Mutating a nanobody against a Sulfuracidifex protein

The target is a dinitrogenase iron-molybdenum cofactor biosynthesis domain-containing protein from Sulfuracidifex, possibly one domain of it. The binder is a 122-residue nanobody, and both chains are numbered sequentially, without an antibody numbering scheme.

Target sequence: MICTTVDKDMRIQVFSKGELMILYDPEKKEVVYKEDNVALKSKARRPEATKECIKLKADTILGAHGSFCFPSFMMGRKAGKKLIYADPGTPVFEVKGKEVTISEVLYSSFTAMKERLTEHHT

Starting nanobody: QVQLVESGGGVVQAGGSLRLSCAASGSTSNILRMAWYRQAPGNVRRLVAAISLVSGSINYEDSVRGRFTISRDNAENTVSLQMNSLKPEDTAIYYCNVFQVVPGTSDHTNSWGQGTQVTVSS

All three nanobody CDRs reach the target. In CDR1, Leu32 rests on the target's helical Leu56, and Arg33 on Tyr33 in a target strand. In CDR2, Ser52 hydrogen-bonds to Tyr33 and Asn59 to Glu35, while Val54 and Ser55 meet the helical residues Lys55, Leu56 and Val38. In CDR3, Phe99 covers the strand residues Leu23, Val32 and Tyr33, and Val101 and His108 lie against Lys57 in a target loop.

Every structure and outcome here is computed, and none has been tested in the laboratory. Each mutant is built from and compared with the reference, meaning the best design so far. Mutations always name nanobody residues, and their contact partners belong to the target.

1. The first mutant is Arg33→Phe/Ser52→Lys. Both original residues touch target Tyr33, and Ser52 also contacts Glu35. Computed binding goes down sharply, and the nanobody cannot be placed reliably. Two larger or differently shaped groups may crowd Tyr33, but their effects cannot be separated.

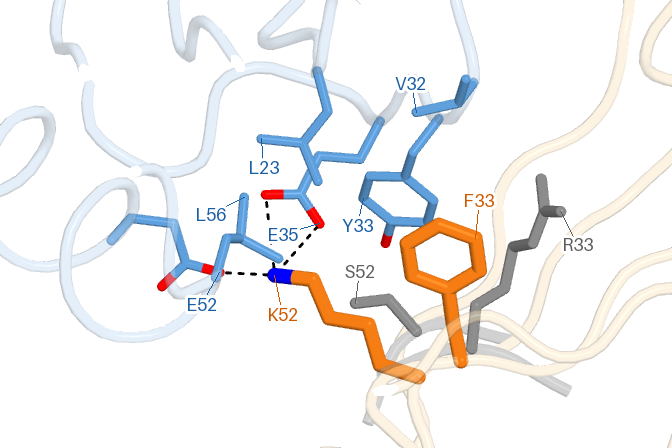
Arg33→Phe/Ser52→Lys near target Tyr33 and Glu35, with old side chains in gray, new ones in orange and target residues in blue. These views use one predicted model apiece and draw its polar contacts as dashes; the text goes by what most predictions agree on, which may be fewer bonds.

2. Arg33→Ile/Ser57→Asp/Val101→Ile alters every CDR. Arg33 lies on target Tyr33, Ser57 grazes Glu35, Asp36 and Val38, and Val101 contacts Lys57. The result is a large predicted loss, with no dependable pose. An aspartate beside two target acids is a plausible cause, although the other mutations may contribute.

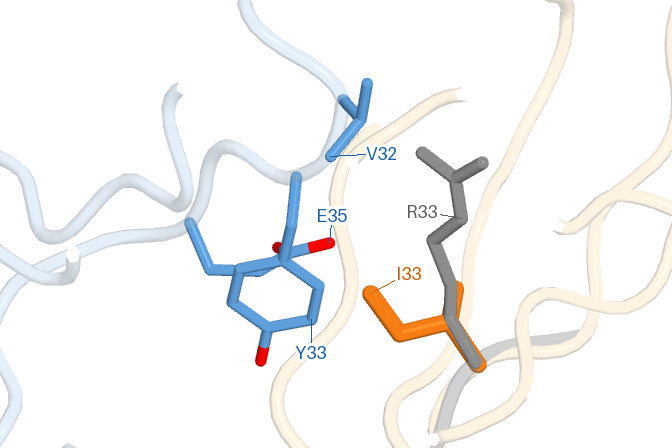
Arg33→Ile, overlaid on the reference pose, with target Val32, Tyr33 and Glu35.

3. Ser52→Tyr replaces the small CDR2 residue that hydrogen-bonds to target Tyr33 and touches Glu35. This mutation is expected to enhance affinity, and the mutant becomes the reference. Tyr52 lies against both residues and hydrogen-bonds to the backbone of Lys34, while nanobody Ser55 gains a hydrogen bond to Glu35. The broad ring probably covers this strand more fully than serine can.

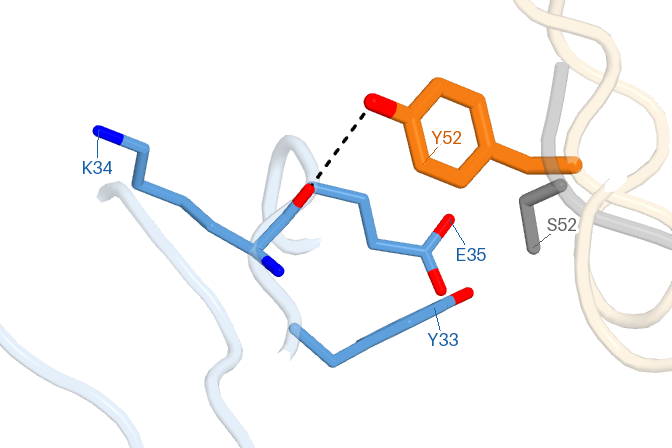
Ser52→Tyr beside target Tyr33, Lys34 and Glu35.

4. Asn30→Tyr/Ser106→Arg changes two peripheral positions. Asn30 has no lasting partner, and Ser106 only brushes target Lys57 and Asp59. Computed binding goes up, so both mutations are carried forward. Tyr30 now leans on Lys57, and Arg106 forms a salt bridge with Asp59. Aromatic rings suit the hydrocarbon stem of lysine, and arginine offers both reach and a complementary charge, so either could account for the gain.

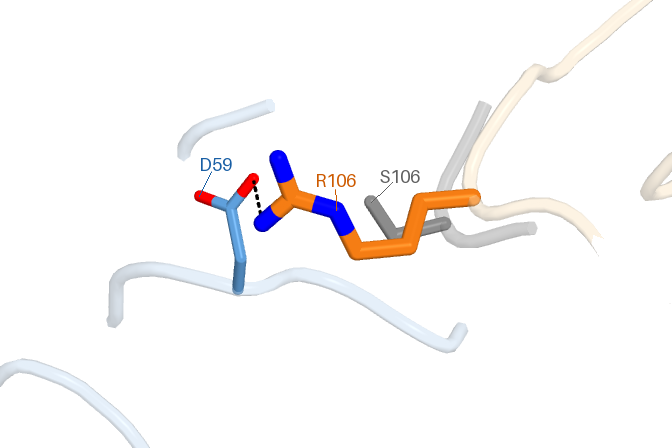
Ser106→Arg with target Asp59.

5. Next comes Arg33→Tyr/Arg106→Glu/His108→Ile. Arg33 now only skims target Tyr33, and Arg106 pairs with Asp59. His108 sits among Met1, Leu23 and Lys57 and hydrogen-bonds to the backbone of Leu56. The mutant is far inferior by the score and has no trustworthy placement. Glutamate would face a like charge, and isoleucine has no side-chain group for hydrogen bonding, but the blame cannot be assigned to one mutation.

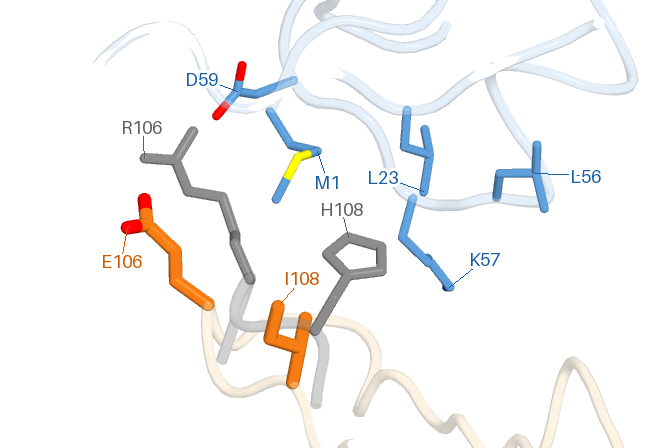
Arg106→Glu/His108→Ile, superimposed on the reference pose, with target Met1, Leu23, Leu56, Lys57 and Asp59.

6. Ser57→Asp is made alone, at a CDR2 position in faint contact with target Glu35 and Val38. It is expected to reduce affinity greatly, and no convincing complex emerges. Repulsion from Glu35 is a likely reason, which may also explain mutant 2. A residue that contributes little contact can still be a poor place for a charge.

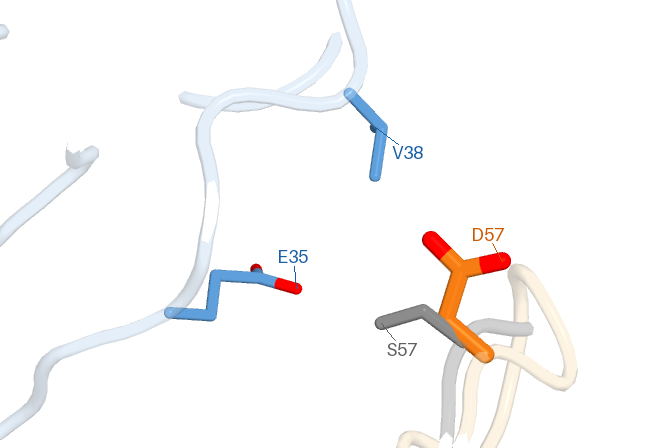
Ser57→Asp, laid onto the reference pose, near target Glu35 and Val38.

7. Tyr52→Asp exchanges the ring that contacts target Tyr33 and Glu35 and bonds to the Lys34 backbone. A steep predicted loss follows, leaving the pose uncertain. Aspartate probably costs twice, by uncovering the strand and by bringing negative charge close to Glu35.

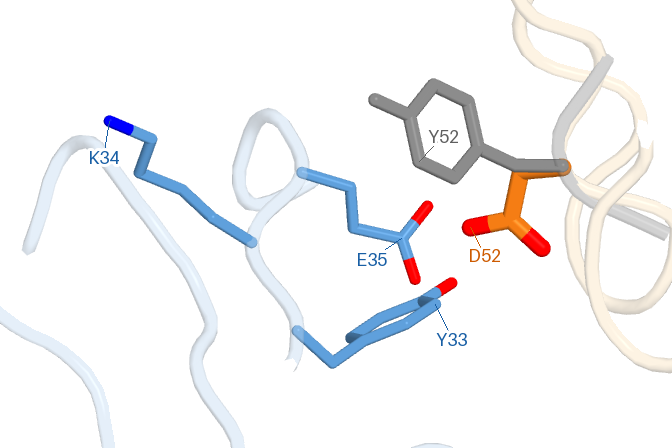
Tyr52→Asp, overlaid on the reference pose, with target Tyr33, Lys34 and Glu35.

8. In Leu32→Ile/Ser57→Trp/Phe99→Ile, the original residues respectively touch target Leu56, graze Glu35 and Val38, and cover Leu23, Val32 and Tyr33. Computed binding falls a long way, and the model finds no secure arrangement. All three replacements are hydrophobic, so a mismatch of shape is plausible, though this mutant does not reveal where.

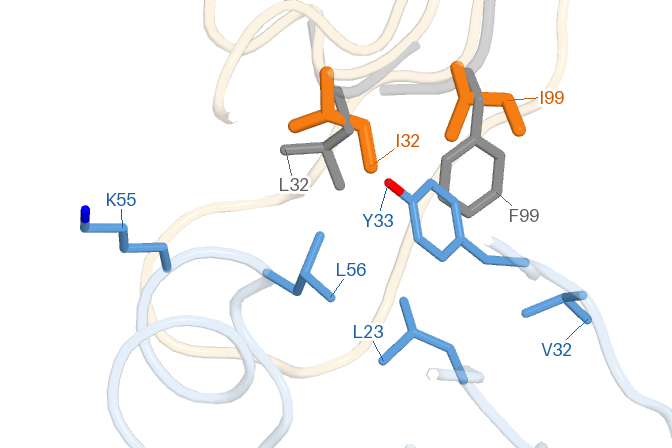
Leu32→Ile/Phe99→Ile, superimposed on the reference pose, with target Leu23, Val32, Tyr33, Lys55 and Leu56.

9. Val101→Ile adds one carbon to a CDR3 residue resting against target Lys57. Predicted affinity is essentially unchanged, and the reference keeps valine. Ile101 holds the same contact while others rearrange. Nanobody Leu32 gains Tyr33, Pro103 gains Lys57, and Arg106 trades Asp59 for Asp25. Meanwhile Tyr52 loses its bond to Lys34, and Phe99 loses Leu23. These changes seem to cancel, suggesting that either branched side chain fits here.

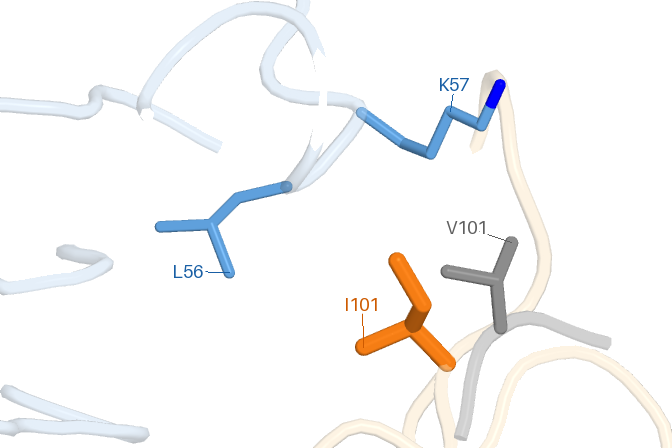
Val101→Ile beside target Leu56 and Lys57.

10. Tyr30→Trp/Leu32→Asp/Arg106→Leu replaces residues that meet target Lys57, Leu56 and Asp59, respectively. The mutant scores far below the reference, with its position unresolved. Aspartate is a poor partner for the nonpolar Leu56, and leucine cannot make a salt bridge. Either could explain the loss, so little is learned about tryptophan at position 30.

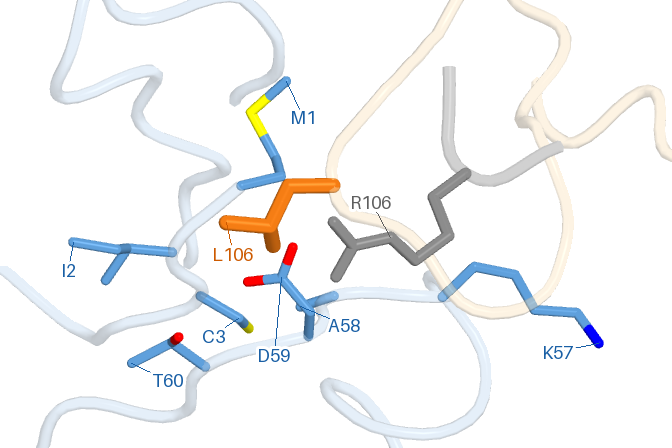
Arg106→Leu, laid onto the reference pose, near target Met1, Lys57, Ala58 and Asp59.

11. Phe99→Ile, made alone, changes the CDR3 ring spanning target Leu23, Val32 and Tyr33. Computed binding goes down drastically, and no reliable pose remains. Isoleucine is hydrophobic too, but smaller and branched, so this patch appears to need a broad, flat face. This mutation may have been enough to cause the loss in mutant 8.

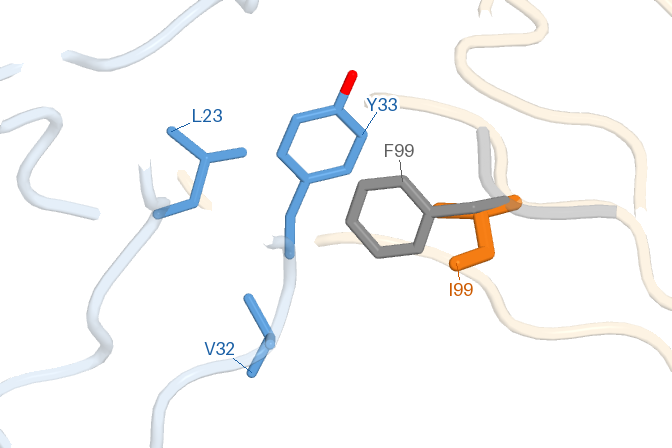
Phe99→Ile, overlaid on the reference pose, with target Leu23, Val32 and Tyr33.

12. Thr28→Ile/Ser57→Gly/His108→Tyr involves all three CDRs. Thr28 has no persistent contact, and Ser57 brushes target Glu35 and Val38. His108 touches Met1, Leu23 and Lys57 and bonds to the Leu56 backbone. The combination brings a large predicted gain and becomes the reference. Tyr108 keeps those neighbors and now hydrogen-bonds to the backbones of Leu56, Lys57 and Ala58. Nanobody Tyr30 adds a bond to the Lys55 backbone, while Phe99 lets go of Leu23. The longer reach of Tyr108 and its hydroxyl is an attractive explanation, since neither Ile28 nor Gly57 steadily touches the target. Those two could still help by reshaping their loops, and no mutant isolates the cause.

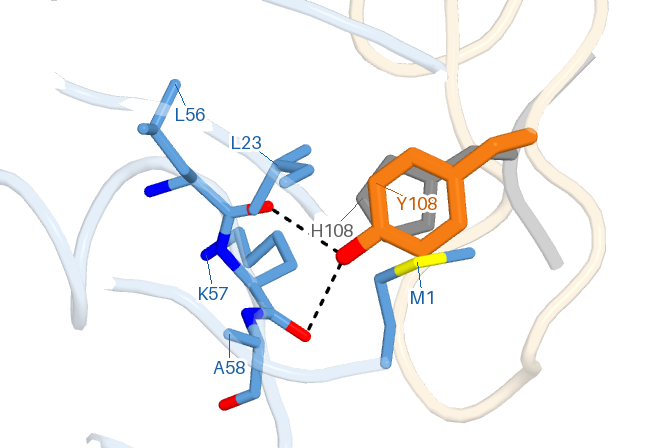
His108→Tyr among target Met1, Leu23, Leu56, Lys57 and Ala58.

13. Tyr52→Ser restores the starting residue in place of the ring, which now contacts target Tyr33 and Glu35 without its bond to Lys34. The reversal is expected to reduce affinity substantially. Ser52 hydrogen-bonds to Glu35 but misses Tyr33, which nanobody Arg33 now contacts. Arg106 also comes near the like-charged target Lys81. Together with mutants 3 and 7, this suggests that the ring's coverage matters more than a single hydrogen bond.

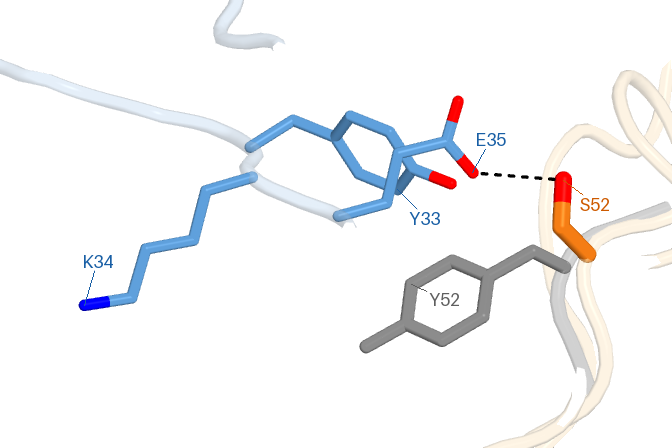
Tyr52→Ser with target Tyr33, Lys34 and Glu35.

14. Val54→Leu/Val101→Ile/Arg106→Lys makes three conservative exchanges. Val54 rests on target Lys55 and Leu56, Val101 touches Lys57, and Arg106 pairs with Asp59. The mutant is markedly inferior by the score. Leu54 and Ile101 keep their partners, but Lys106 finds no stable contact. Because Ile101 was neutral in an earlier reference, suspicion falls on the missing salt bridge or on a subtler misfit of Leu54. Keeping a charge does not guarantee keeping its interaction.

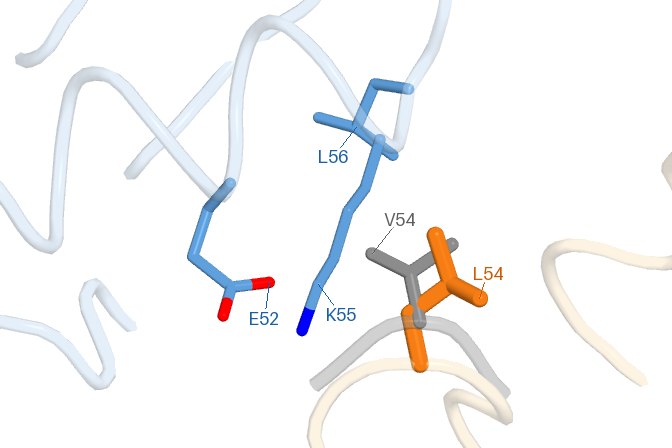
Val54→Leu near target Glu52, Lys55 and Leu56.

15. Leu32→Gln/Tyr108→Leu changes the two residues that flank target Leu56, with Leu32 touching it and Tyr108 bonding to the backbone from there to Ala58. The predicted loss is large, and the complex cannot be modelled with confidence. Glutamine makes a hydrophobic contact polar, while leucine gives up the ring and its hydroxyl. Both plausibly contribute.

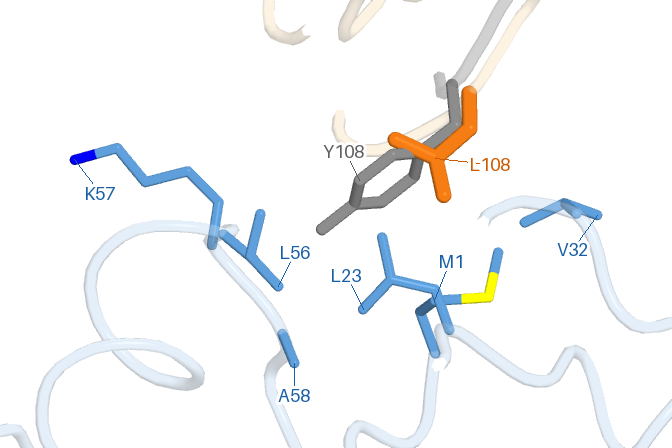
Tyr108→Leu, superimposed on the reference pose, with target Met1, Leu23, Leu56, Lys57 and Ala58.

16. Ser55→Tyr/Arg106→Phe replaces a serine that hydrogen-bonds to target Glu35 and touches Val38, along with the arginine paired to Asp59. Computed binding goes down heavily, and the nanobody shifts on the target. Tyr55 lies against Glu35, Asp36 and Val38, and Phe106 against Asp59, but the hydrogen bond and salt bridge are gone. Ring contact with these acids seems a poor substitute for polar pairing, though the two effects remain entangled.

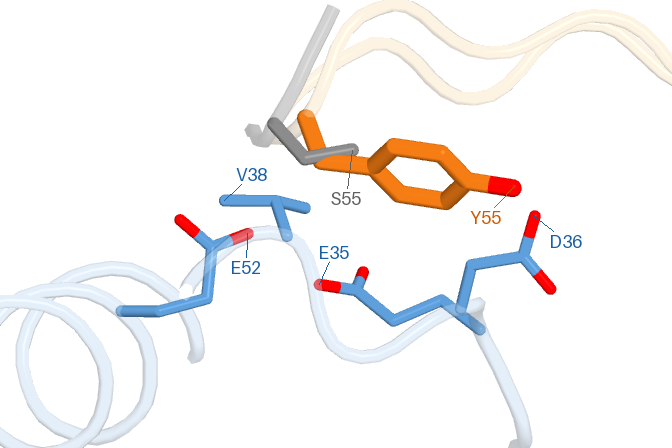
Ser55→Tyr beside target Glu35, Asp36 and Val38.

The best design overall is mutant 12, which carries Thr28→Ile/Asn30→Tyr/Ser52→Tyr/Ser57→Gly/Ser106→Arg/His108→Tyr. It is far superior to the starting nanobody by the score, and its interface is predicted with confidence.

Final nanobody: QVQLVESGGGVVQAGGSLRLSCAASGSISYILRMAWYRQAPGNVRRLVAAIYLVSGGINYEDSVRGRFTISRDNAENTVSLQMNSLKPEDTAIYYCNVFQVVPGTRDYTNSWGQGTQVTVSS

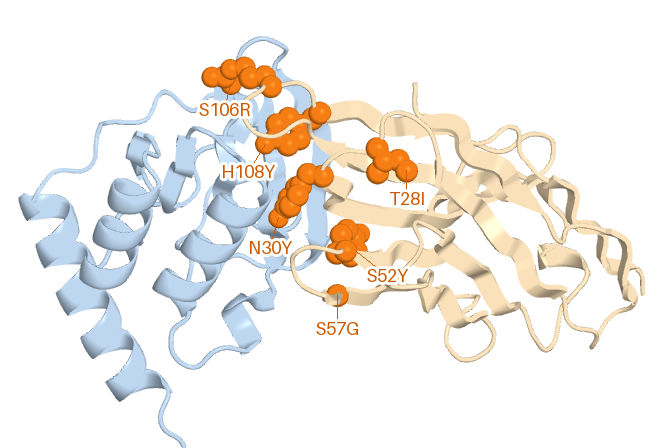
The final complex, with the target in pale blue, the nanobody in pale orange and side chains that differ from the start as orange spheres.

For this target, the predictions favor aromatic cover over the strand bearing Val32, Tyr33 and Glu35. Nanobody Tyr52 and Phe99 provide it, and both are supported by single mutations. Around target Lys55 to Ala58, the favored design uses tyrosines at nanobody positions 30 and 108 to combine packing with backbone hydrogen bonds. Nonpolar Leu32, Val54, Val101 and Pro103 complete that surface, and position 101 appears to accept isoleucine too. The target's acids are matched by a small hydrogen-bond donor at position 55 for Glu35 and an arginine at 106 for Asp59, although the evidence for these, as for the two tyrosines, comes from combined mutations.

The predictions argue most directly against aspartate at nanobody positions 52 and 57, near target Glu35, and against shrinking the rings at 52 and 99. More tentatively, they discourage polar residues at 32, aliphatic ones at 108, and replacing Arg33 or Arg106.